Engineer: A tyrosine sits on a loop beside isoleucine-rich strands at this site on our target, a mammalian galectin-9-like protein. The binder is an antibody Fv, with heavy (HC) and light (LC) chains each numbered sequentially.

Target: MAQASYTNPVVSITGIIQGGLQVGHKITITGTVRPSGGNRFAVNFQTGYNDNDIAFHFNPRFEEGGYVVCNTKQKGSWGPEERMIQFPFQRGSSFELCFHVKSSEFKVTVNGKPFMEYAHRVPFNPVDTICITGIVKLSSIKFQI

Starting design: VH: QVQLVQSGAEVKKPGSSVKVSCKASGGIVSSLVISWVRQAPGQGLEWMGWILSLYGKTNYAQKFQGRVIITADESSNTAYMELNSLKSEDTAVYYCAKAVTDRIELIPFFDWYRFDIWGQGTMVTVSS VL: DIVLTQTPLSLPVSLGDQASISCRSSQSLLSLTGDNLLHWYLQKPGQSPKLLIYKASNRFSGVPDRFSGSGSGTDFTLKISRVEAEDLGVYFCSQISNNLLVTFGAGTKLELK

Co-folded model of the target and the binder:
Amino acid sequence: MAQASYTNPVVSITGIIQGGLQVGHKITITGTVRPSGGNRFAVNFQTGYNDNDIAFHFNPRFEEGGYVVCNTKQKGSWGPEERMIQFPFQRGSSFELCFHVKSSEFKVTVNGKPFMEYAHRVPFNPVDTICITGIVKLSSIKFQI
Amino acid sequence: QVQLVQSGAEVKKPGSSVKVSCKASGGIVSSLVISWVRQAPGQGLEWMGWILSLYGKTNYAQKFQGRVIITADESSNTAYMELNSLKSEDTAVYYCAKAVTDRIELIPFFDWYRFDIWGQGTMVTVSS
Amino acid sequence: DIVLTQTPLSLPVSLGDQASISCRSSQSLLSLTGDNLLHWYLQKPGQSPKLLIYKASNRFSGVPDRFSGSGSGTDFTLKISRVEAEDLGVYFCSQISNNLLVTFGAGTKLELK
């Protein structure tokens, strides 16, 4: 049986953050998880338009009961994964996903509830790009200071 | 409505440089995404690069990386494309074009993948 | 890089004919907003390109309703229900990649038989 694989992502959406990421910035993404067409979506806080330098990779996976993988990529190389088994996303359902930049971590909420914190592994002020890919249909991206 | 007016035709020798201007009116050049596209005689469209100077961002097609410099001057409301080390193959009409973007709060939500306003074109002829 | 393949490269017609132009992408152009990020331009002889259709199926301001775009994902079509003399020229499809790099199809020349 041929396994479906996610080798060519759905067209991503790329946003440019003027002046780089700063403490107090809040990025709110609303959308709907698609019922089919793959098993994963990702939000990258990155430097530049390619995926070589990602300060925070946030990757929900609709696999094995659902889990979220978080990581950092430096010069094309991934660091160690942080996995969250608590899974607040559901196929076909709408969501509100918020990233709040704090001095020592990213604070993540899902549907208005605290979900996780990701300690900064690299400086966040070079982050000038947000890239979203995968099995979502986006309704809005809101950037607040 | 935004309008883009380009500088006049130029004749250049191989090895020299050209700097084509694209003056905007009806909008502020630094807040626009300005692309440069060229067309050799009888050929298709070839994208060279874009600038969004408000964000300090440029992007160049690999073919032109190292030879093209795209800039914008806010005081004159003008974008520029400079192409160095000219060859006869660089003979073309050079266009500037404005992309459309949507903004959602402080992050542009990019729908900028289309060029709704084009300059009239600038013929650059490279011959000895 | 995303490759756009247009067919045919030349399309001879008589005035009043229906015309159909294909653009095939090497990767899906369906965006996360649900839009297909494929655009069509017409370049009439001696003129700058002009935007015709955006996001696969939306007519730009001032474009007559005899022009229609369709398709999703990788396969897109531009149709002209009744060709007029002012429709003659070269049609280009275009897209932007994930790395914010723009590409154009090679063009389809719509010309009289």

Analyst: That is target Tyr49. Every structure and change in binding here is computed, not measured.

Engineer: How does HC Tyr55Ile rank against the start?

Analyst: Far below it in predicted binding. In CDR-H2, the tyrosine lies against target Ile16, Ile17 and Gln18. The variant has no reliable pose; a short, branched side chain probably cannot cover that stretch.

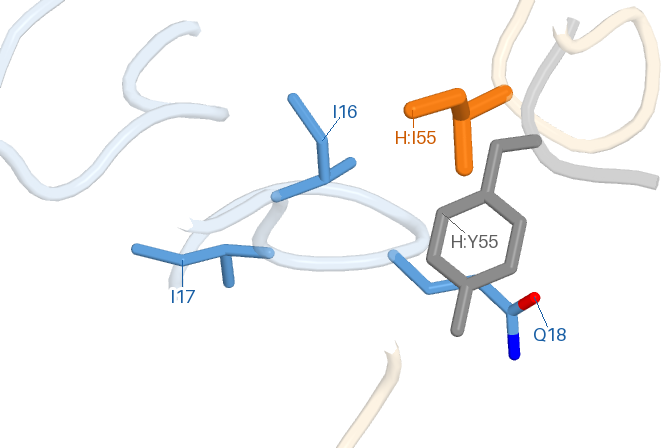
HC Tyr55Ile by target Ile16, Ile17 and Gln18, with the old side chain gray, the new orange and target residues blue. These views use one predicted model apiece and draw its polar contacts as dashes; the text follows the consensus of the predictions, so the two can differ.

Engineer: Does HC Phe110Trp affect binding?

Analyst: It seems to: predicted binding weakens. This CDR-H3 phenylalanine rests on target Ile16. Tryptophan may be too bulky, though the variant's placement is uncertain.

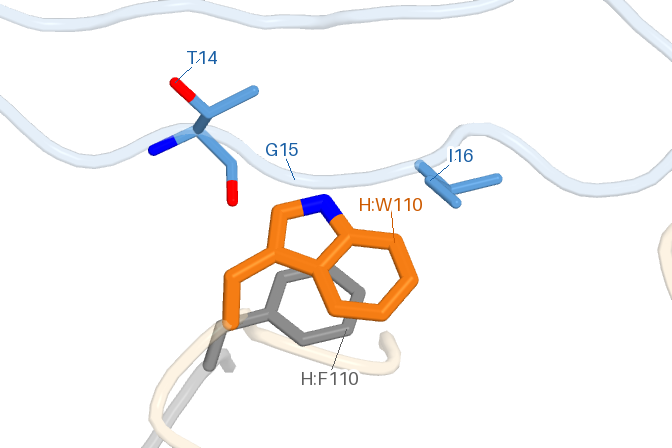
HC Phe110Trp by target Thr14, Gly15 and Ile16.

Engineer: Is combining LC Thr33Ile, Gly34Lys and Leu100Ala good or bad news?

Analyst: Very bad news, as modelled. In CDR-L1, Thr33 grazes target Ile13, Lys137 and Leu138, and Gly34 grazes Lys137. Leu100, in CDR-L3, sits against target Thr14 and Tyr49. No dependable pose emerges. Charge repulsion or lost packing could contribute, but no single mutation can be blamed.

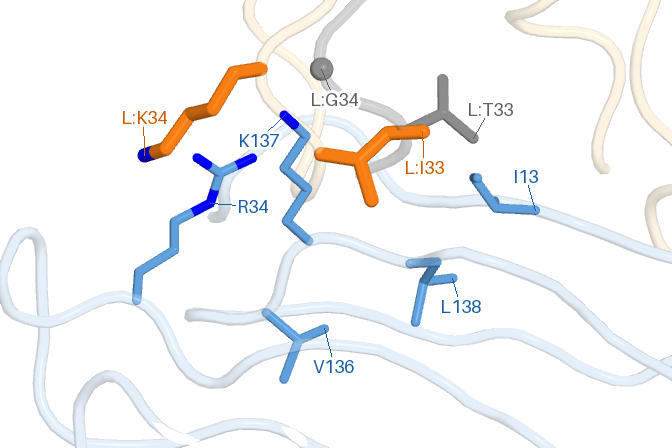
LC Thr33Ile and Gly34Lys, overlaid on the earlier pose, by target Ile13, Arg34 and Val136 to Leu138.

Engineer: Is binding preserved with LC Leu32Asn?

Analyst: No, it is predicted to fall sharply. The leucine nestles among target Val10, Ser12, Ile13, Ile132, Thr133 and Leu138, making a backbone hydrogen bond with Leu138. The variant doesn't dock convincingly, and a polar amide likely suits this greasy hollow poorly.

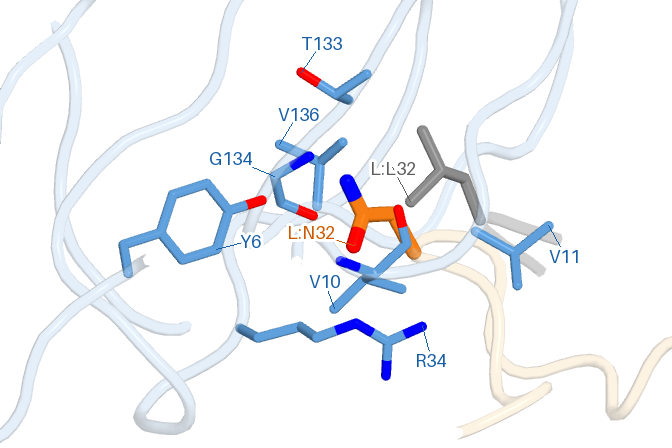
LC Leu32Asn, overlaid on the earlier pose, near target Val10, Val11, Thr133 and Val136.

Engineer: Where does LC Thr33Ser rank?

Analyst: Far below the start in predicted binding, with no trustworthy pose. Serine lacks only a methyl group, and the threonine's glancing contacts don't explain so large a loss.

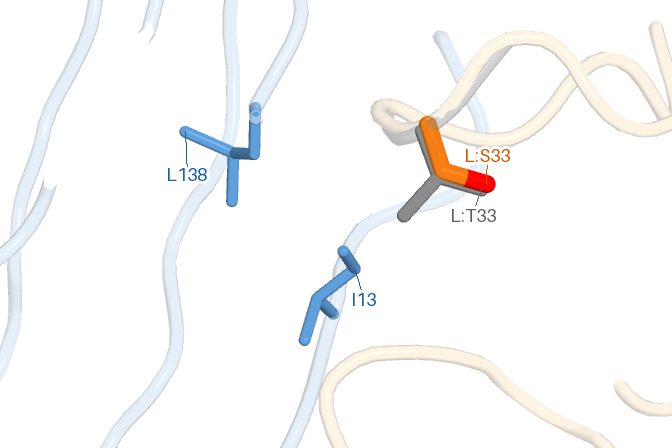
LC Thr33Ser by target Ile13 and Leu138.

Engineer: Does LC Leu32Tyr change binding?

Analyst: It seems to: modelled binding drops steeply, and the pose is unresolved. Taken with asparagine, this suggests the hollow needs a side chain both nonpolar and modest in size.

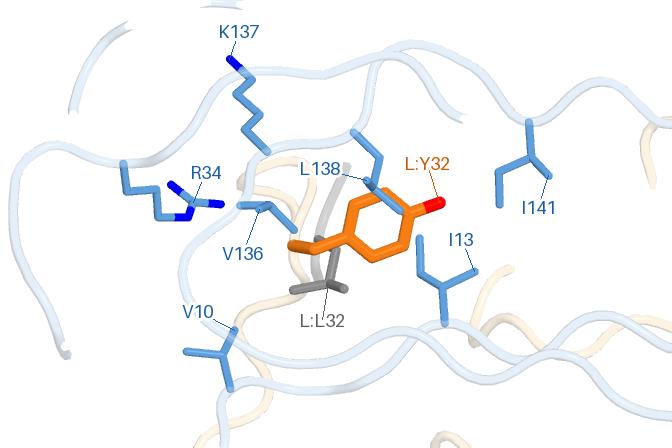
LC Leu32Tyr, overlaid on the earlier pose, near target Val10, Ile13, Leu138 and Ile141.

Engineer: What is the news on HC Pro108Val with LC Ile96Val and Asn99Arg?

Analyst: Good: predicted binding improves, and this becomes the working design. HC Pro108 only brushes target Gly15 and Ile16. Valine has the backbone NH that proline lacks, and it forms a backbone hydrogen bond with Ile16. LC Asn99 skims target Tyr49 and Asn50, whereas arginine leans on Asn50 and makes a salt bridge with Asp51. LC position 96 has no steady contact either way.

Elsewhere, HC Leu106 gains packing and a backbone bond with target Gln18. HC Trp50 gains target Ile16 as HC Lys57 loses it, and HC Glu105 leaves target Lys142. The three mutations arrive together, so none takes the credit alone.

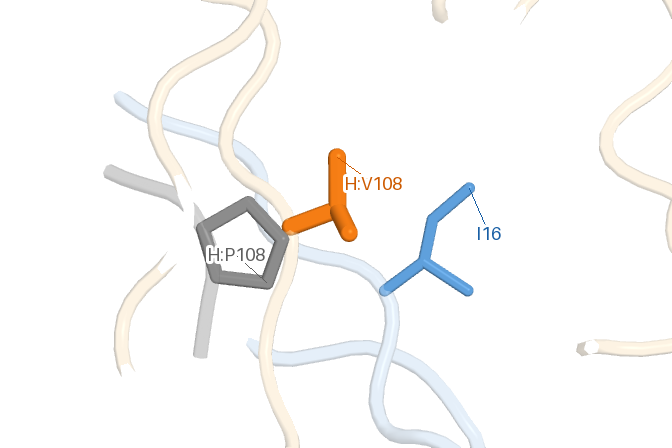
HC Pro108Val by target Ile16.

Engineer: Does binding hold up with HC Tyr55Leu?

Analyst: No, it is predicted to be reduced. Leucine keeps target Ile16 and Gln18 but loses Ile17, while LC Leu32 slips off target Thr133. Both aliphatic replacements fall short, so the ring's breadth or its hydroxyl probably matters.

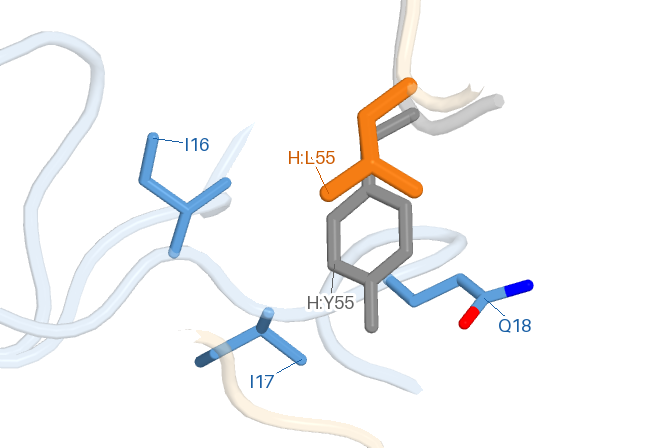
HC Tyr55Leu by target Ile16, Ile17 and Gln18.

Engineer: How does HC Glu105Gly rank?

Analyst: Far below the working design in predicted binding, with no settled pose. This CDR-H3 glutamate hardly reaches target Phe143, so its contacts don't account for the drop.

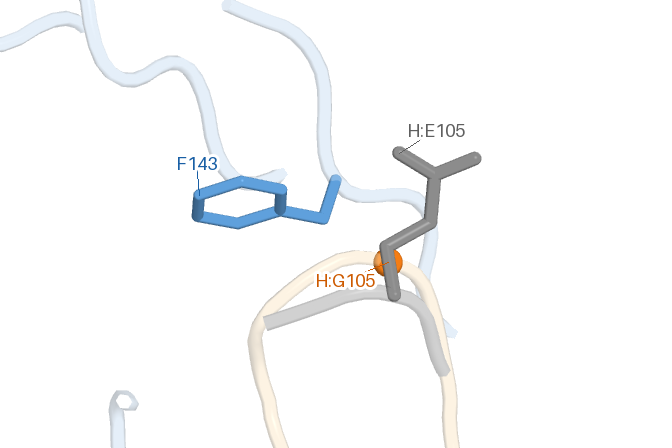
HC Glu105Gly by target Phe143.

Engineer: Does LC Ser31Tyr make a difference?

Analyst: Apparently: computed binding weakens. The CDR-L1 serine lightly touches target Val11 and Arg34, and tyrosine presses against Val11. That firmer contact brings no net benefit, for reasons the contacts don't reveal.

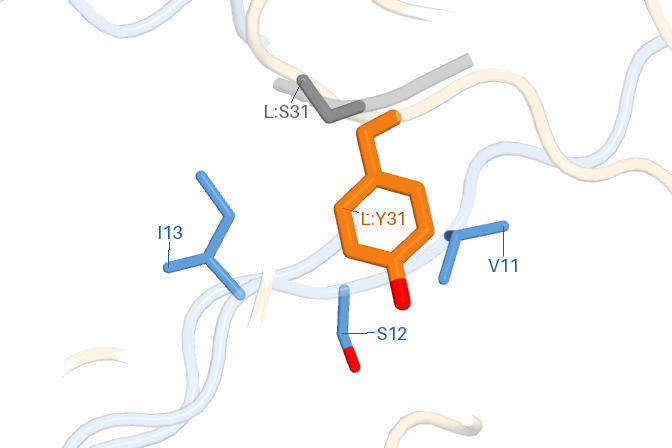
LC Ser31Tyr by target Val11, Ser12 and Ile13.

Engineer: Is HC Thr101Val good or bad news?

Analyst: Good news for predicted binding, and it is carried forward. Neither residue steadily touches the target, but HC Leu106 now meets target Ile145. Trading a hydroxyl for a methyl may alter how CDR-H3 sits.

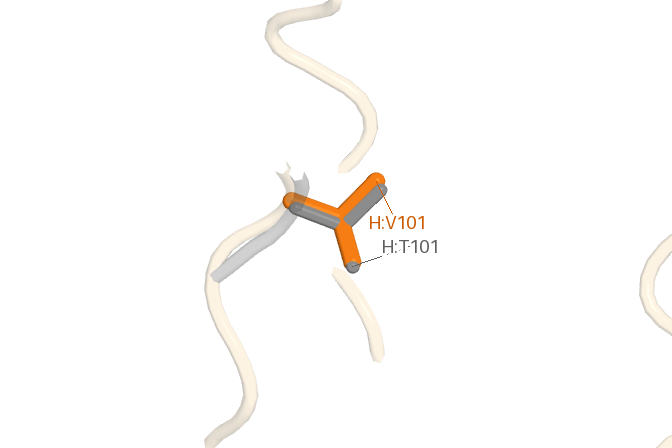
HC Thr101Val, with no target residue close enough to draw.

Engineer: Is binding preserved with HC Trp112Gly?

Analyst: Preserved and improved in the prediction, so it joins the working design. Neither residue has a lasting target contact, which leaves the gain unexplained. Removing the large ring might let CDR-H3 settle more easily.

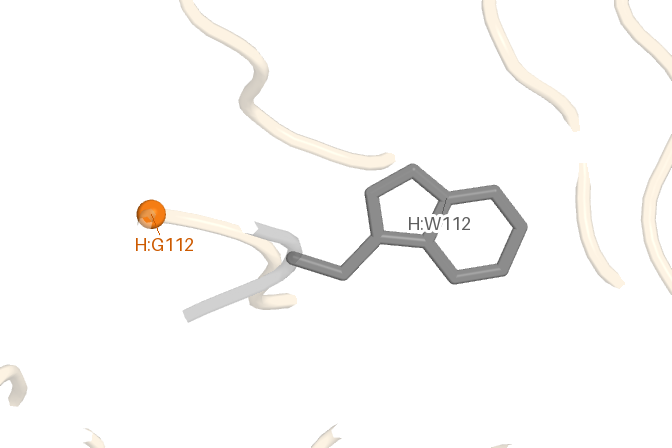
HC Trp112Gly, with the old binder overlaid on the new pose and no target residue close enough to draw.

Engineer: How does HC Glu105Gly rank on this background?

Analyst: Above the working design in predicted binding, and it is kept. The glutamate now lies against target Phe143, which glycine scarcely reaches, and HC Ile107 trades target Ile17 for Ile27. The same mutation fares far worse before HC Val101 and Gly112 are present, so its effect seems to depend on the surrounding loop.

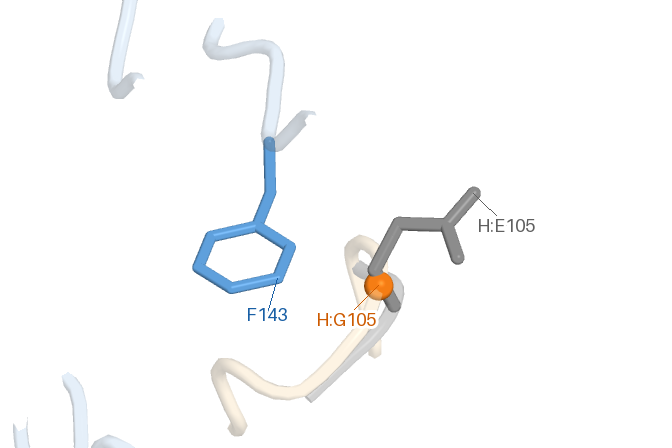
HC Glu105Gly by target Phe143.

Engineer: Does HC Phe110Ser affect binding?

Analyst: It seems to: predicted binding weakens greatly. Serine keeps the backbone bond with target Thr14 and adds a side-chain bond to that backbone, but gives up the packing on Ile16. HC Leu106 gains a hydrogen bond to target Gln18, and HC Ile107 regains Ile17. However, HC Lys57 loses packing on target Asp128, while HC Thr58 and Arg103 lose their bonds to target Tyr49 and Gln18, respectively. With tryptophan also falling short, phenylalanine's size and nonpolar ring seem the best fit of the three.

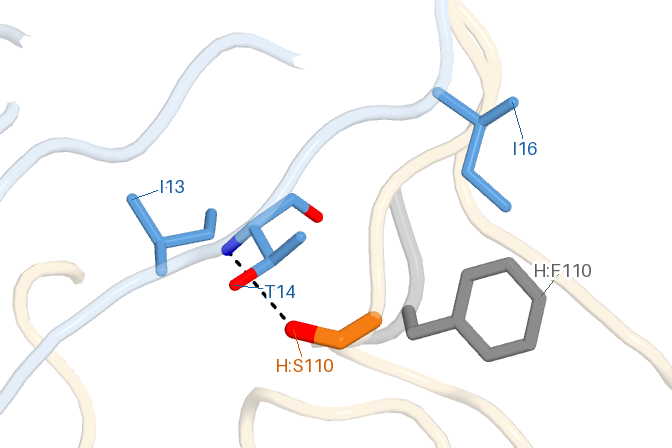
HC Phe110Ser by target Ile13, Thr14 and Ile16.

Engineer: Which design is best overall?

Analyst: The one carrying HC Thr101Val, Glu105Gly, Pro108Val and Trp112Gly with LC Ile96Val and Asn99Arg. It is predicted to bind far better than the start, with a confidently modelled interface.

Final design: VH: QVQLVQSGAEVKKPGSSVKVSCKASGGIVSSLVISWVRQAPGQGLEWMGWILSLYGKTNYAQKFQGRVIITADESSNTAYMELNSLKSEDTAVYYCAKAVVDRIGLIVFFDGYRFDIWGQGTMVTVSS VL: DIVLTQTPLSLPVSLGDQASISCRSSQSLLSLTGDNLLHWYLQKPGQSPKLLIYKASNRFSGVPDRFSGSGSGTDFTLKISRVEAEDLGVYFCSQVSNRLLVTFGAGTKLELK

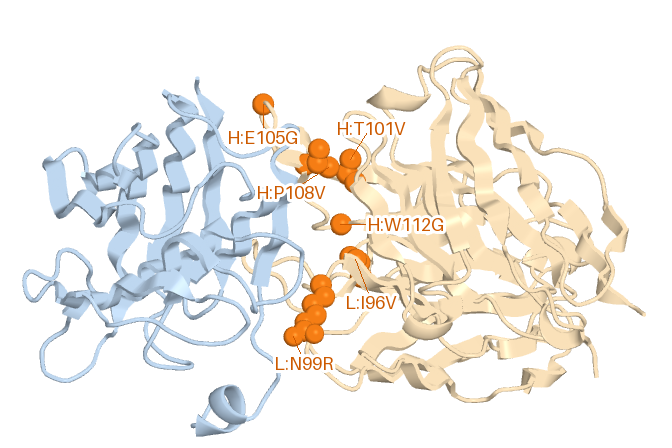
The final complex, with the target pale blue, the binder pale orange and side chains that differ from the start as orange spheres.

Engineer: What does this target want from a binder?

Analyst: The predictions favor a CDR-H3 that runs along the target's strand, with backbone bonds from HC Phe110, Val108 and Leu106 to target Thr14, Ile16 and Gln18. Nonpolar side chains accompany them: HC Phe110 on target Ile16, HC Phe109 on Ile13, Ile130 and Ile141, and HC Ile107 on Ile27 and Phe143.

They also favor tyrosine at HC 55 over target Gln18, leucine at LC 32 in the hollow by target Leu138, and threonine at LC 33. HC Trp50 and LC Arg99 and Leu100 surround target Tyr49, and HC Lys57 pairs with target Asp128, though these roles aren't tested singly.

They disfavor the smaller and larger replacements tried at HC 110 and LC 32, aliphatic residues at HC 55, and tyrosine at LC 31. Away from direct contact, they prefer valine at HC 101 and glycine at HC 112, with glycine at HC 105 favored only once those are in place.